Side-chain preferences of a minibinder for a DUF4288 protein

The starting design is a minibinder of 63 residues whose two helices lie against a DUF4288 domain-containing protein from Myxococcota. All complexes described here are computed models, and all outcomes are predictions rather than measurements.

Target sequence: MSMEYWFKARLEFADKAAIKAARKELAEEGYQDHEDNLLCESELKWSGTVLEVDARGSMPYSCFEISSDVLRLYAQHATGGEALAINIEDGCGERHLAGGEEEELADEEVDALRKEYGWQEPG

Starting design: MRRLRRIIRFLRRAQRSFRKRMKRFFRKLARSGRLGRVTPEEILRQAREIFEDLMEAFRKFVR

Computed backbone of the complex, before any changes:
Amino acid sequence: MSMEYWFKARLEFADKAAIKAARKELAEEGYQDHEDNLLCESELKWSGTVLEVDARGSMPYSCFEISSDVLRLYAQHATGGEALAINIEDGCGERHLAGGEEEELADEEVDALRKEYGWQEPG
Amino acid sequence: MRRLRRIIRFLRRAQRSFRKRMKRFFRKLARSGRLGRVTPEEILRQAREIFEDLMEAFRKFVR
Repeated sequence: MSMEYWFKARLEFADKAAIKAARKELAEEGYQDHEDNLLCESELKWSGTVLEVDARGSMPYSCFEISSDVLRLYAQHATGGEALAINIEDGCGERHLAGGEEEELADEEVDALRKEYGWQEPG
Repeated sequence: MRRLRRIIRFLRRAQRSFRKRMKRFFRKLARSGRLGRVTPEEILRQAREIFEDLMEAFRKFVR
């Protein structure tokens, strides 16, 4: 089953070595070529050592979980910013902070993000 | 240990999704005036459908 999602991220890295370390871990953990990783390089916008992601659409829940883990691994190697993995359809999500801490998004924050996304509650 | 943490994160997210989908089900019943007439069988059917969907995703996640 597919669901509406939004990956919204801005992550700052200290240098290119930090980015290489993130990519090395992604490869070692099997995410680089994982069939359910839908955050391919074309979805990643690099400006020097800053990563931006603004990807939205519909994907299977397993793809959402794997792609959210990719963002988490990038965030673990970042020195600033955050990455949001939002299950728009179900109204929940996670924040991955630079340095690796993870938070559940509060309901009112998800409501605001759904509004920004343009989500219309079915029925 | 790393694998176990991944599984626990998945299950935590799935539990949130289940809760939200069930809440949506009850909200629809309330809007149609049928909340007081819902049967345990209807509740279990809805819960089973959501659970099966999440189990499908879990099987792919751990593959």

The binder's first helix runs along an acidic surface, where Arg13, Arg16, Lys20, Arg21 and Arg24 form salt bridges with target residues including Glu65, Asp90, Glu94, Glu104 and Asp107. Its Phe10, together with Leu54, Ala57, Lys60 and Phe61 of the second helix, covers the target helix bearing Tyr61, Ser62, Glu65 and Ile66. Each trial modifies the baseline, the best design so far.

1. Lysine stands in place of Arg16, phenylalanine in place of Lys60 and histidine in place of Arg63. Arg16 pairs with target Glu94 and Glu104, Lys60 touches target Ser62, and Arg63 pairs with target Glu35. The prediction is a better binder, which becomes the baseline. Lys16 bridges target Glu104 and Asp107, His63 has no lasting partner, and Phe60 rests against target Tyr31, His34 and Ile66. This aromatic packing may supply the gain, although it is not tested alone.

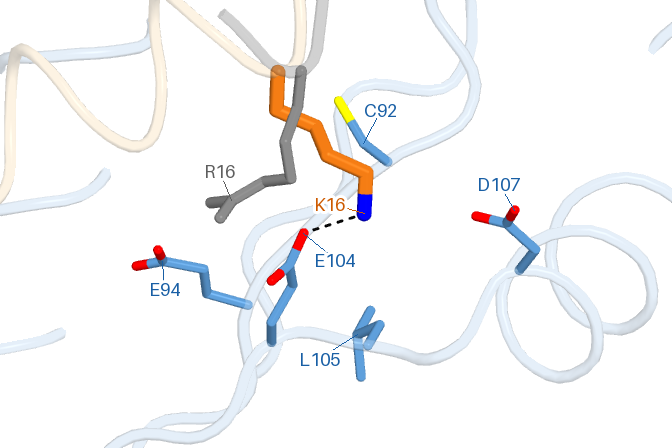
Lysine (orange) in place of Arg16 (gray), with target Glu94, Glu104 and Asp107 (blue). The close-ups each come from a single predicted structure, whose polar contacts are dashed; the text counts only contacts that most of the models share.

2. This trial puts leucine in place of Arg9, glutamate in place of Asp53 and valine in place of Ala57. Arg9 pairs with target Glu102 beside target Arg72, Asp53 grazes target Met1 and Tyr61, and Ala57 meets target Ser62. The modelled interface is likely far worse than the baseline's. No reliable pose emerges, perhaps because a salt bridge is lost or valine crowds the target helix.

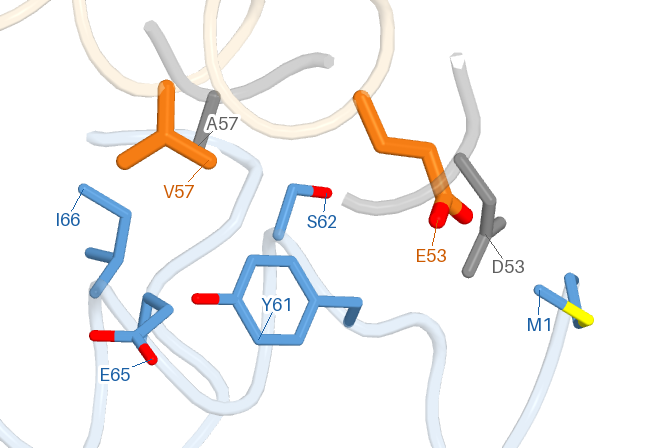
Valine in place of Ala57 and glutamate in place of Asp53, near target Met1, Tyr61 and Ser62.

3. Isoleucine appears in place of both Lys20 and Arg31, with aspartate in place of Ala57. Lys20 engages target Asp90, Gly91 and Asp107, Arg31 skims the target's C-terminus, and Ala57 touches target Ser62. Under these substitutions, predicted affinity moves downward. The binder's placement becomes uncertain, plausibly because it offers less positive charge to an acidic surface.

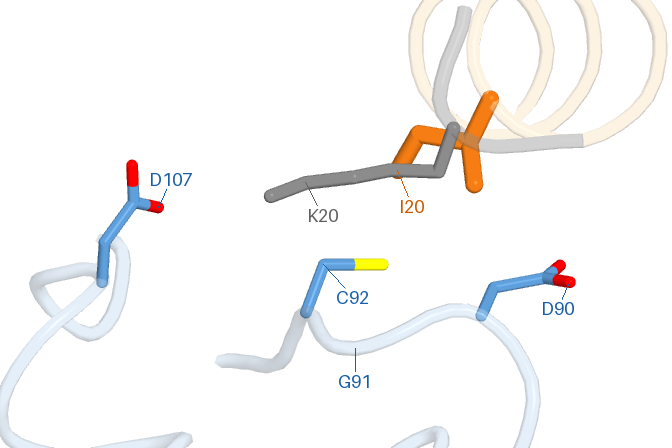
Isoleucine in place of Lys20, near target Asp90, Gly91 and Asp107.

4. Isoleucine stands in place of Ala14, whose backbone hydrogen-bonds to target Tyr61. The prediction is a far worse binder, with no dependable pose. A bulky, branched side chain probably cannot fit where the first helix approaches the target so closely.

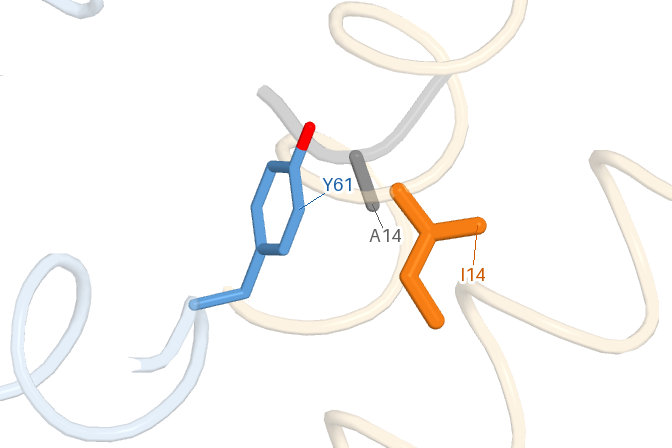
Isoleucine in place of Ala14, beside target Tyr61.

5. Asparagine in place of Ala14 accompanies lysine in place of Arg21 and leucine in place of Phe60. On the target, the old residues contact Tyr61, Asp90 and the patch around Tyr31, respectively. The computed interface is likely much poorer than the baseline's, and its geometry is unresolved. Crowding at position 14 would agree with trial 4, but the other substitutions may contribute.

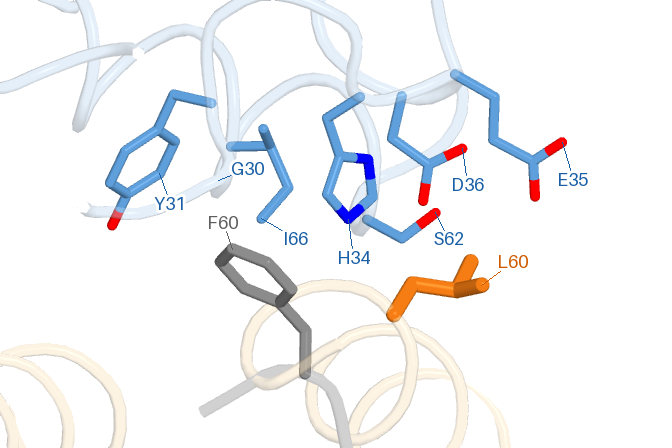
Leucine in place of Phe60, overlaid on the baseline pose near target Tyr31, His34 and Ile66.

6. The sole substitution is lysine in place of Arg9, which lies against target Arg72 and pairs with target Glu102. Predicted affinity moves sharply downward, and no clear pose remains. Since the charge is preserved, arginine's reach or its flat guanidinium group appears to matter.

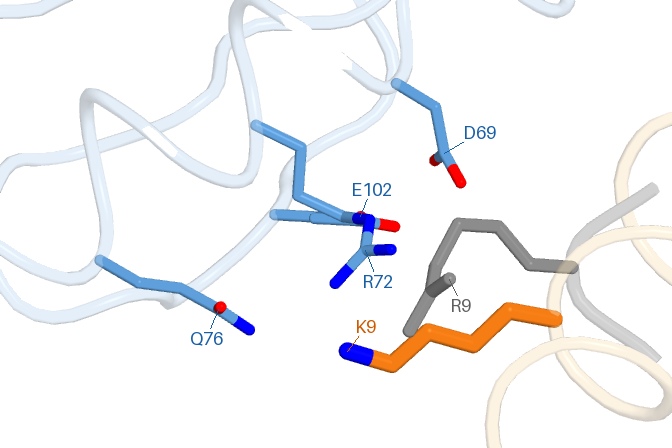
Lysine in place of Arg9, near target Asp69, Arg72 and Glu102.

7. Aspartate stands in place of Arg21, a salt-bridge partner of target Asp90. The expected result is a far worse binder. The model cannot place it reliably, and repulsion between the two aspartates is a likely cause.

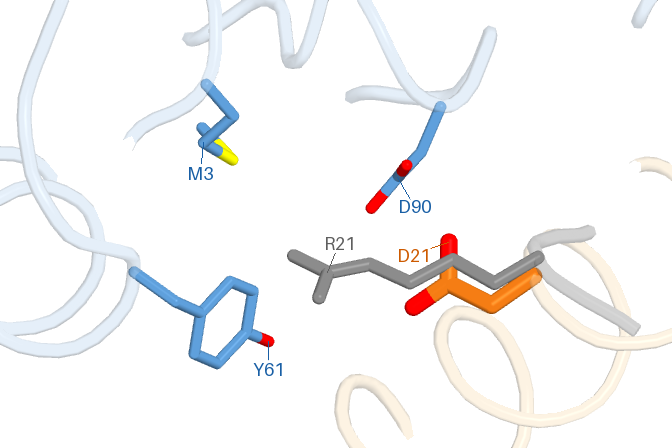
Aspartate in place of Arg21, overlaid on the baseline pose near target Asp90.

8. This trial combines tryptophan in place of Arg24, isoleucine in place of Leu54 and aspartate in place of Phe61. Arg24 holds target Glu89 and Asp90, Leu54 touches target Tyr61, and Phe61 covers target Glu65 and Ile66. The modelled interface is likely worse than the baseline's. The binder adopts a different pose, with Trp24 against target Phe64, Cys92 and Gly93, while Ile54 and Asp61 lack stable contacts. The new packing apparently cannot make up for the contacts lost.

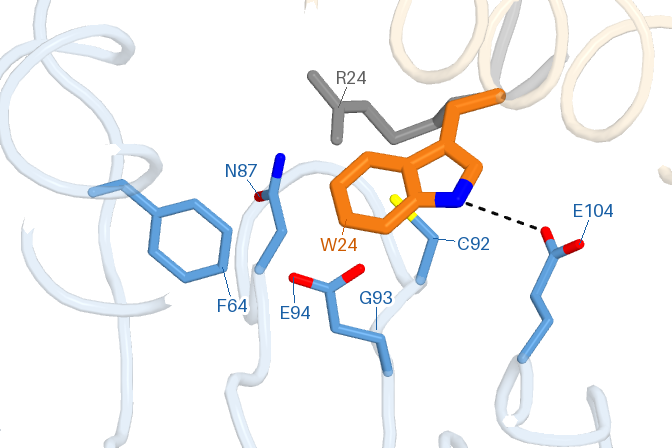
Tryptophan in place of Arg24, with the baseline overlaid on the variant's pose near target Phe64, Cys92 and Gly93.

9. Lysine appears in place of Arg2, tryptophan in place of Glu56 and histidine in place of Phe60. Arg2 pairs with target Glu29, Glu56 brushes target Met1 and Ser62, and Phe60 covers target Tyr31, His34 and Ile66. Under these substitutions, predicted affinity falls. Lys2 keeps the salt bridge, Trp56 finds no regular partner, and His60 hydrogen-bonds to target Asp36. Losing the phenylalanine's packing may explain the decline.

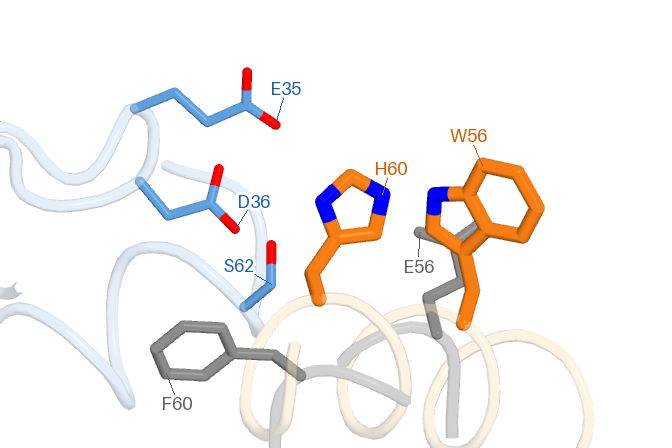
Histidine in place of Phe60 and tryptophan in place of Glu56, with the baseline overlaid on the variant's pose near target Asp36 and Ser62.

10. Tyrosine stands in place of the binder's Phe61, which rests on target Glu65 and Ile66. The prediction is a better binder, and the substitution is carried forward. The ring stays against target Ile66, and the residue now hydrogen-bonds to target Asp69 and the backbone of target Glu65. The added hydroxyl seems suited to this boundary between nonpolar and acidic surface.

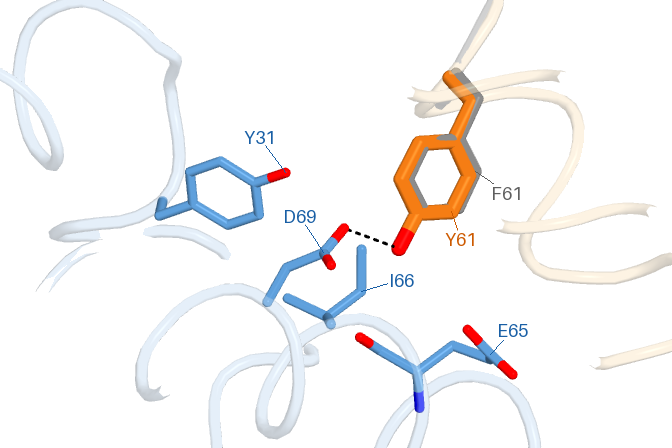
Tyrosine in place of Phe61, near target Glu65, Ile66 and Asp69.

11. The substitutions are tryptophan in place of Arg9, serine in place of Ala57 and tyrosine in place of Phe60. Arg9 touches target Arg72 and Glu102, Ala57 meets target Ser62, and Phe60 covers the patch around target Tyr31. The computed interface is likely far worse than the baseline's, with no settled pose. Removing Arg9 could suffice, judging from trial 6.

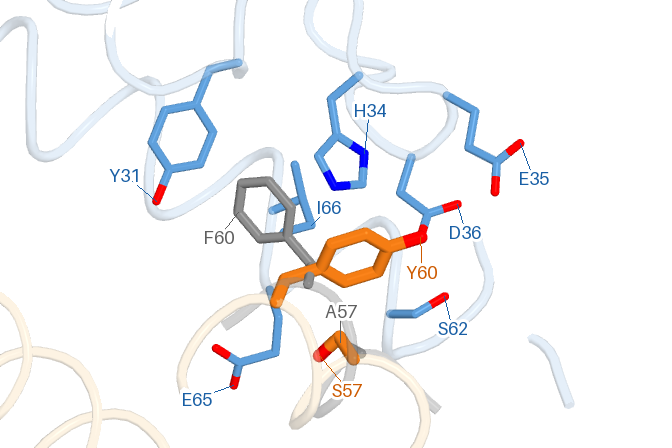
Tyrosine in place of Phe60 and serine in place of Ala57, near target Tyr31, His34 and Ser62.

12. Arginine stands in place of the binder's Tyr61, which engages target Glu65, Ile66 and Asp69. Predicted affinity moves steeply downward. Arg61 only grazes those residues, suggesting that a complementary charge cannot replace a well-seated ring.

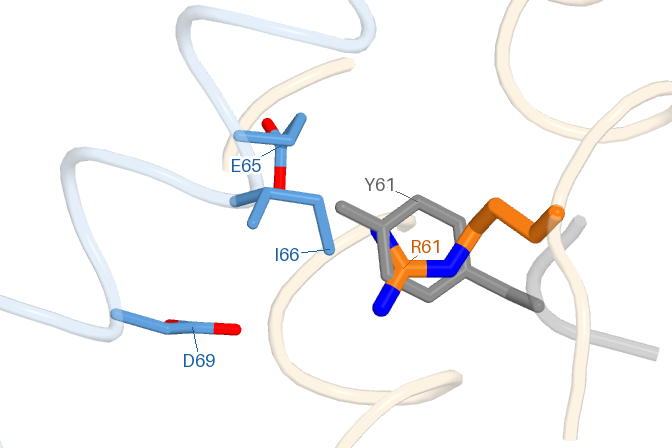
Arginine in place of binder Tyr61, with the baseline overlaid on the variant's pose near target Glu65, Ile66 and Asp69.

13. The binder receives tyrosine in place of Ser17, lysine in place of Phe60 and phenylalanine in place of Tyr61. Ser17 hydrogen-bonds to target Asn87 and Asp90, while the two rings span target Tyr31, Ile66 and Asp69. The prediction is a far worse binder. Tyr17 leans on target Tyr61, Lys60 pairs with target Asp36, and Phe61 packs without the tyrosine's hydrogen bonds. Both reversions and the bulk at position 17 may share the cost.

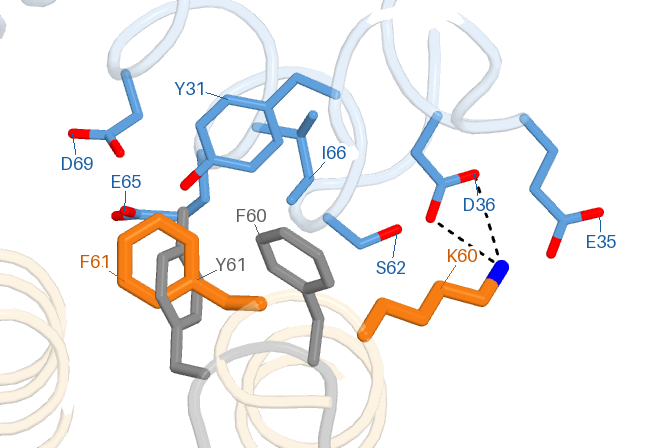
Lysine in place of Phe60 and phenylalanine in place of binder Tyr61, near target Asp36, Ile66 and Asp69.

14. Asparagine appears in place of Arg13, with phenylalanine in place of both Ser17 and Asp53. Arg13 bridges target Glu65 and Asp69, Ser17 bonds to target Asn87 and Asp90, and Asp53 touches target Met1. The modelled interface is likely much worse than the baseline's. Without a trustworthy pose, lost salt bridges and crowding at position 17 remain only possible explanations.

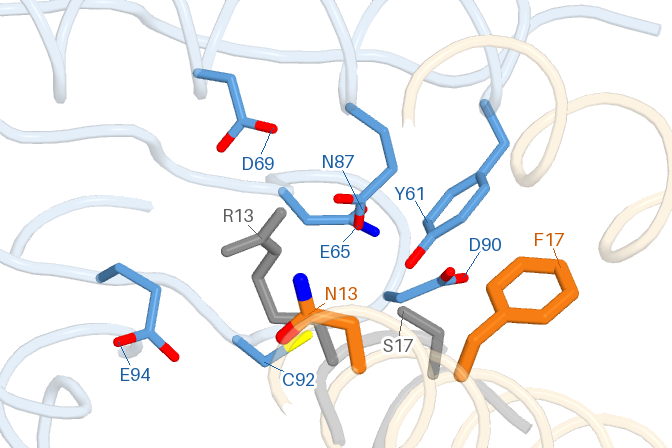
Asparagine in place of Arg13 and phenylalanine in place of Ser17, overlaid on the baseline pose near target Glu65, Asp69 and Asn87.

15. Glutamate stands in place of both Arg27, which pairs with target Glu121, and Ala57, which meets target Ser62. Under these substitutions, expected affinity drops greatly, and the pose is indeterminate. The acidic target probably repels the added carboxylates, and position 57 may also lack room.

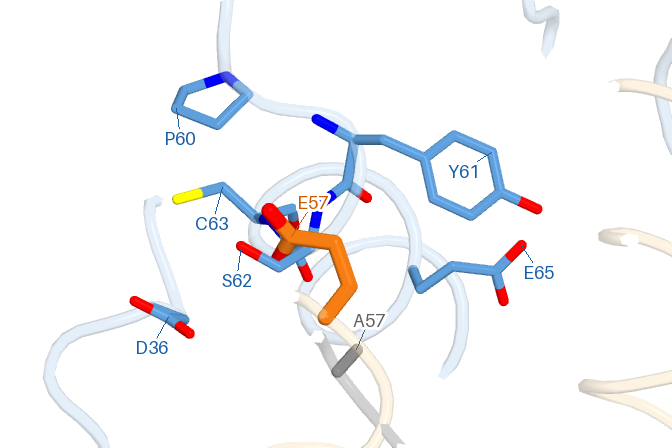
Glutamate in place of Ala57, overlaid on the baseline pose near target Asp36, Ser62 and Glu65.

16. This trial puts arginine in place of Lys16, glutamate in place of Lys23 and arginine in place of His63. Only Lys16 has consistent contacts, with target Cys92, Glu104 and Asp107. The prediction is a better binder, and all three substitutions enter the baseline. Arg16 bridges target Glu94 and Glu104 and hydrogen-bonds to the backbone of target Gly93, while Glu23 and Arg63 have no fixed partners. The contacts suggest a role for Arg16, but the trial does not isolate it.

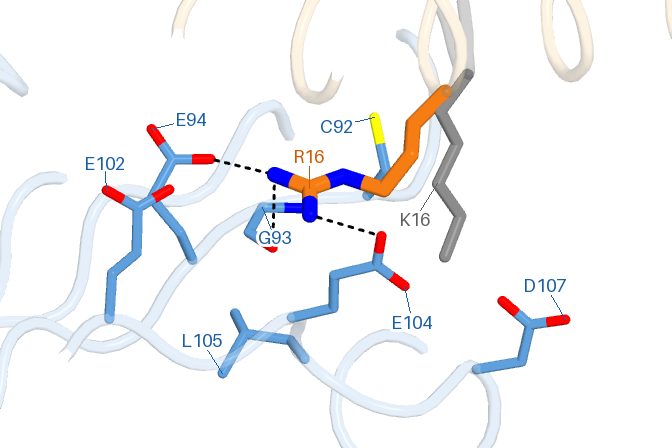
Arginine in place of Lys16, near target Gly93, Glu94 and Glu104.

17. Valine in place of Ser17 accompanies methionine in place of Val62. Ser17 hydrogen-bonds to target Asn87, whereas Val62 makes no lasting contact. The computed interface is likely better than the baseline's, and both substitutions are kept. Val17 and Phe10 now lie against target Tyr61, Arg63 pairs with target Asp36, and Met62 finds no stable partner. A compact nonpolar residue may suit position 17 better than serine or a large ring, although an indirect effect of Met62 is possible.

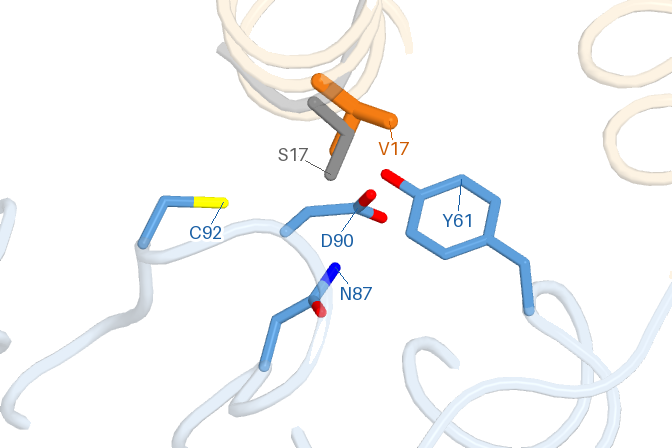
Valine in place of Ser17, near target Tyr61, Asn87 and Asp90.

The design from trial 17 is the best overall, with a confidently modelled interface and far better predicted binding than the start. It differs from the starting design by Val17, Glu23, Phe60, Tyr61 and Met62.

Final design: MRRLRRIIRFLRRAQRVFRKRMERFFRKLARSGRLGRVTPEEILRQAREIFEDLMEAFRFYMR

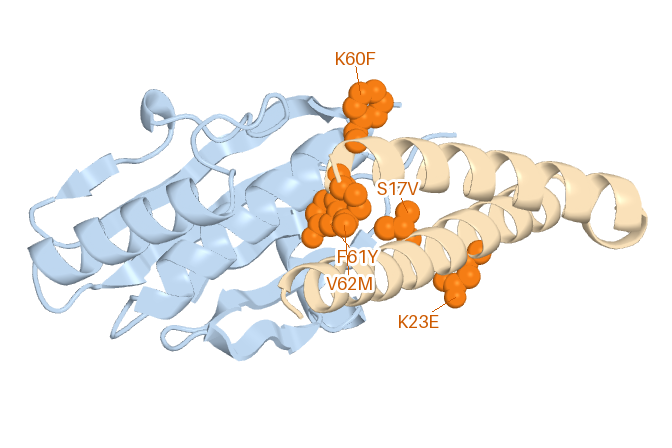
The final complex, with the target pale blue, the binder pale orange and side chains that differ from the start as orange spheres.

The predictions favor a positively charged first helix, with arginine at positions 13, 16, 21 and 24 and lysine at 20 facing the target's carboxylates. Position 9 appears to need arginine specifically, even though it lies beside target Arg72. Around target Tyr61, the models favor nonpolar packing from Phe10, Val17 and Leu54, with a small residue at 14 and probably at 57. On the second helix, they prefer tyrosine at 61, which combines packing on target Ile66 with a hydrogen bond to target Asp69. Phenylalanine at 60 is a more tentative preference, since it is never varied alone and is not among the final model's main contacts. The predictions argue against bulk at position 14, an acid at 21 and arginine at 61, and, less certainly, against large rings at 17 and acids at 57 or 61.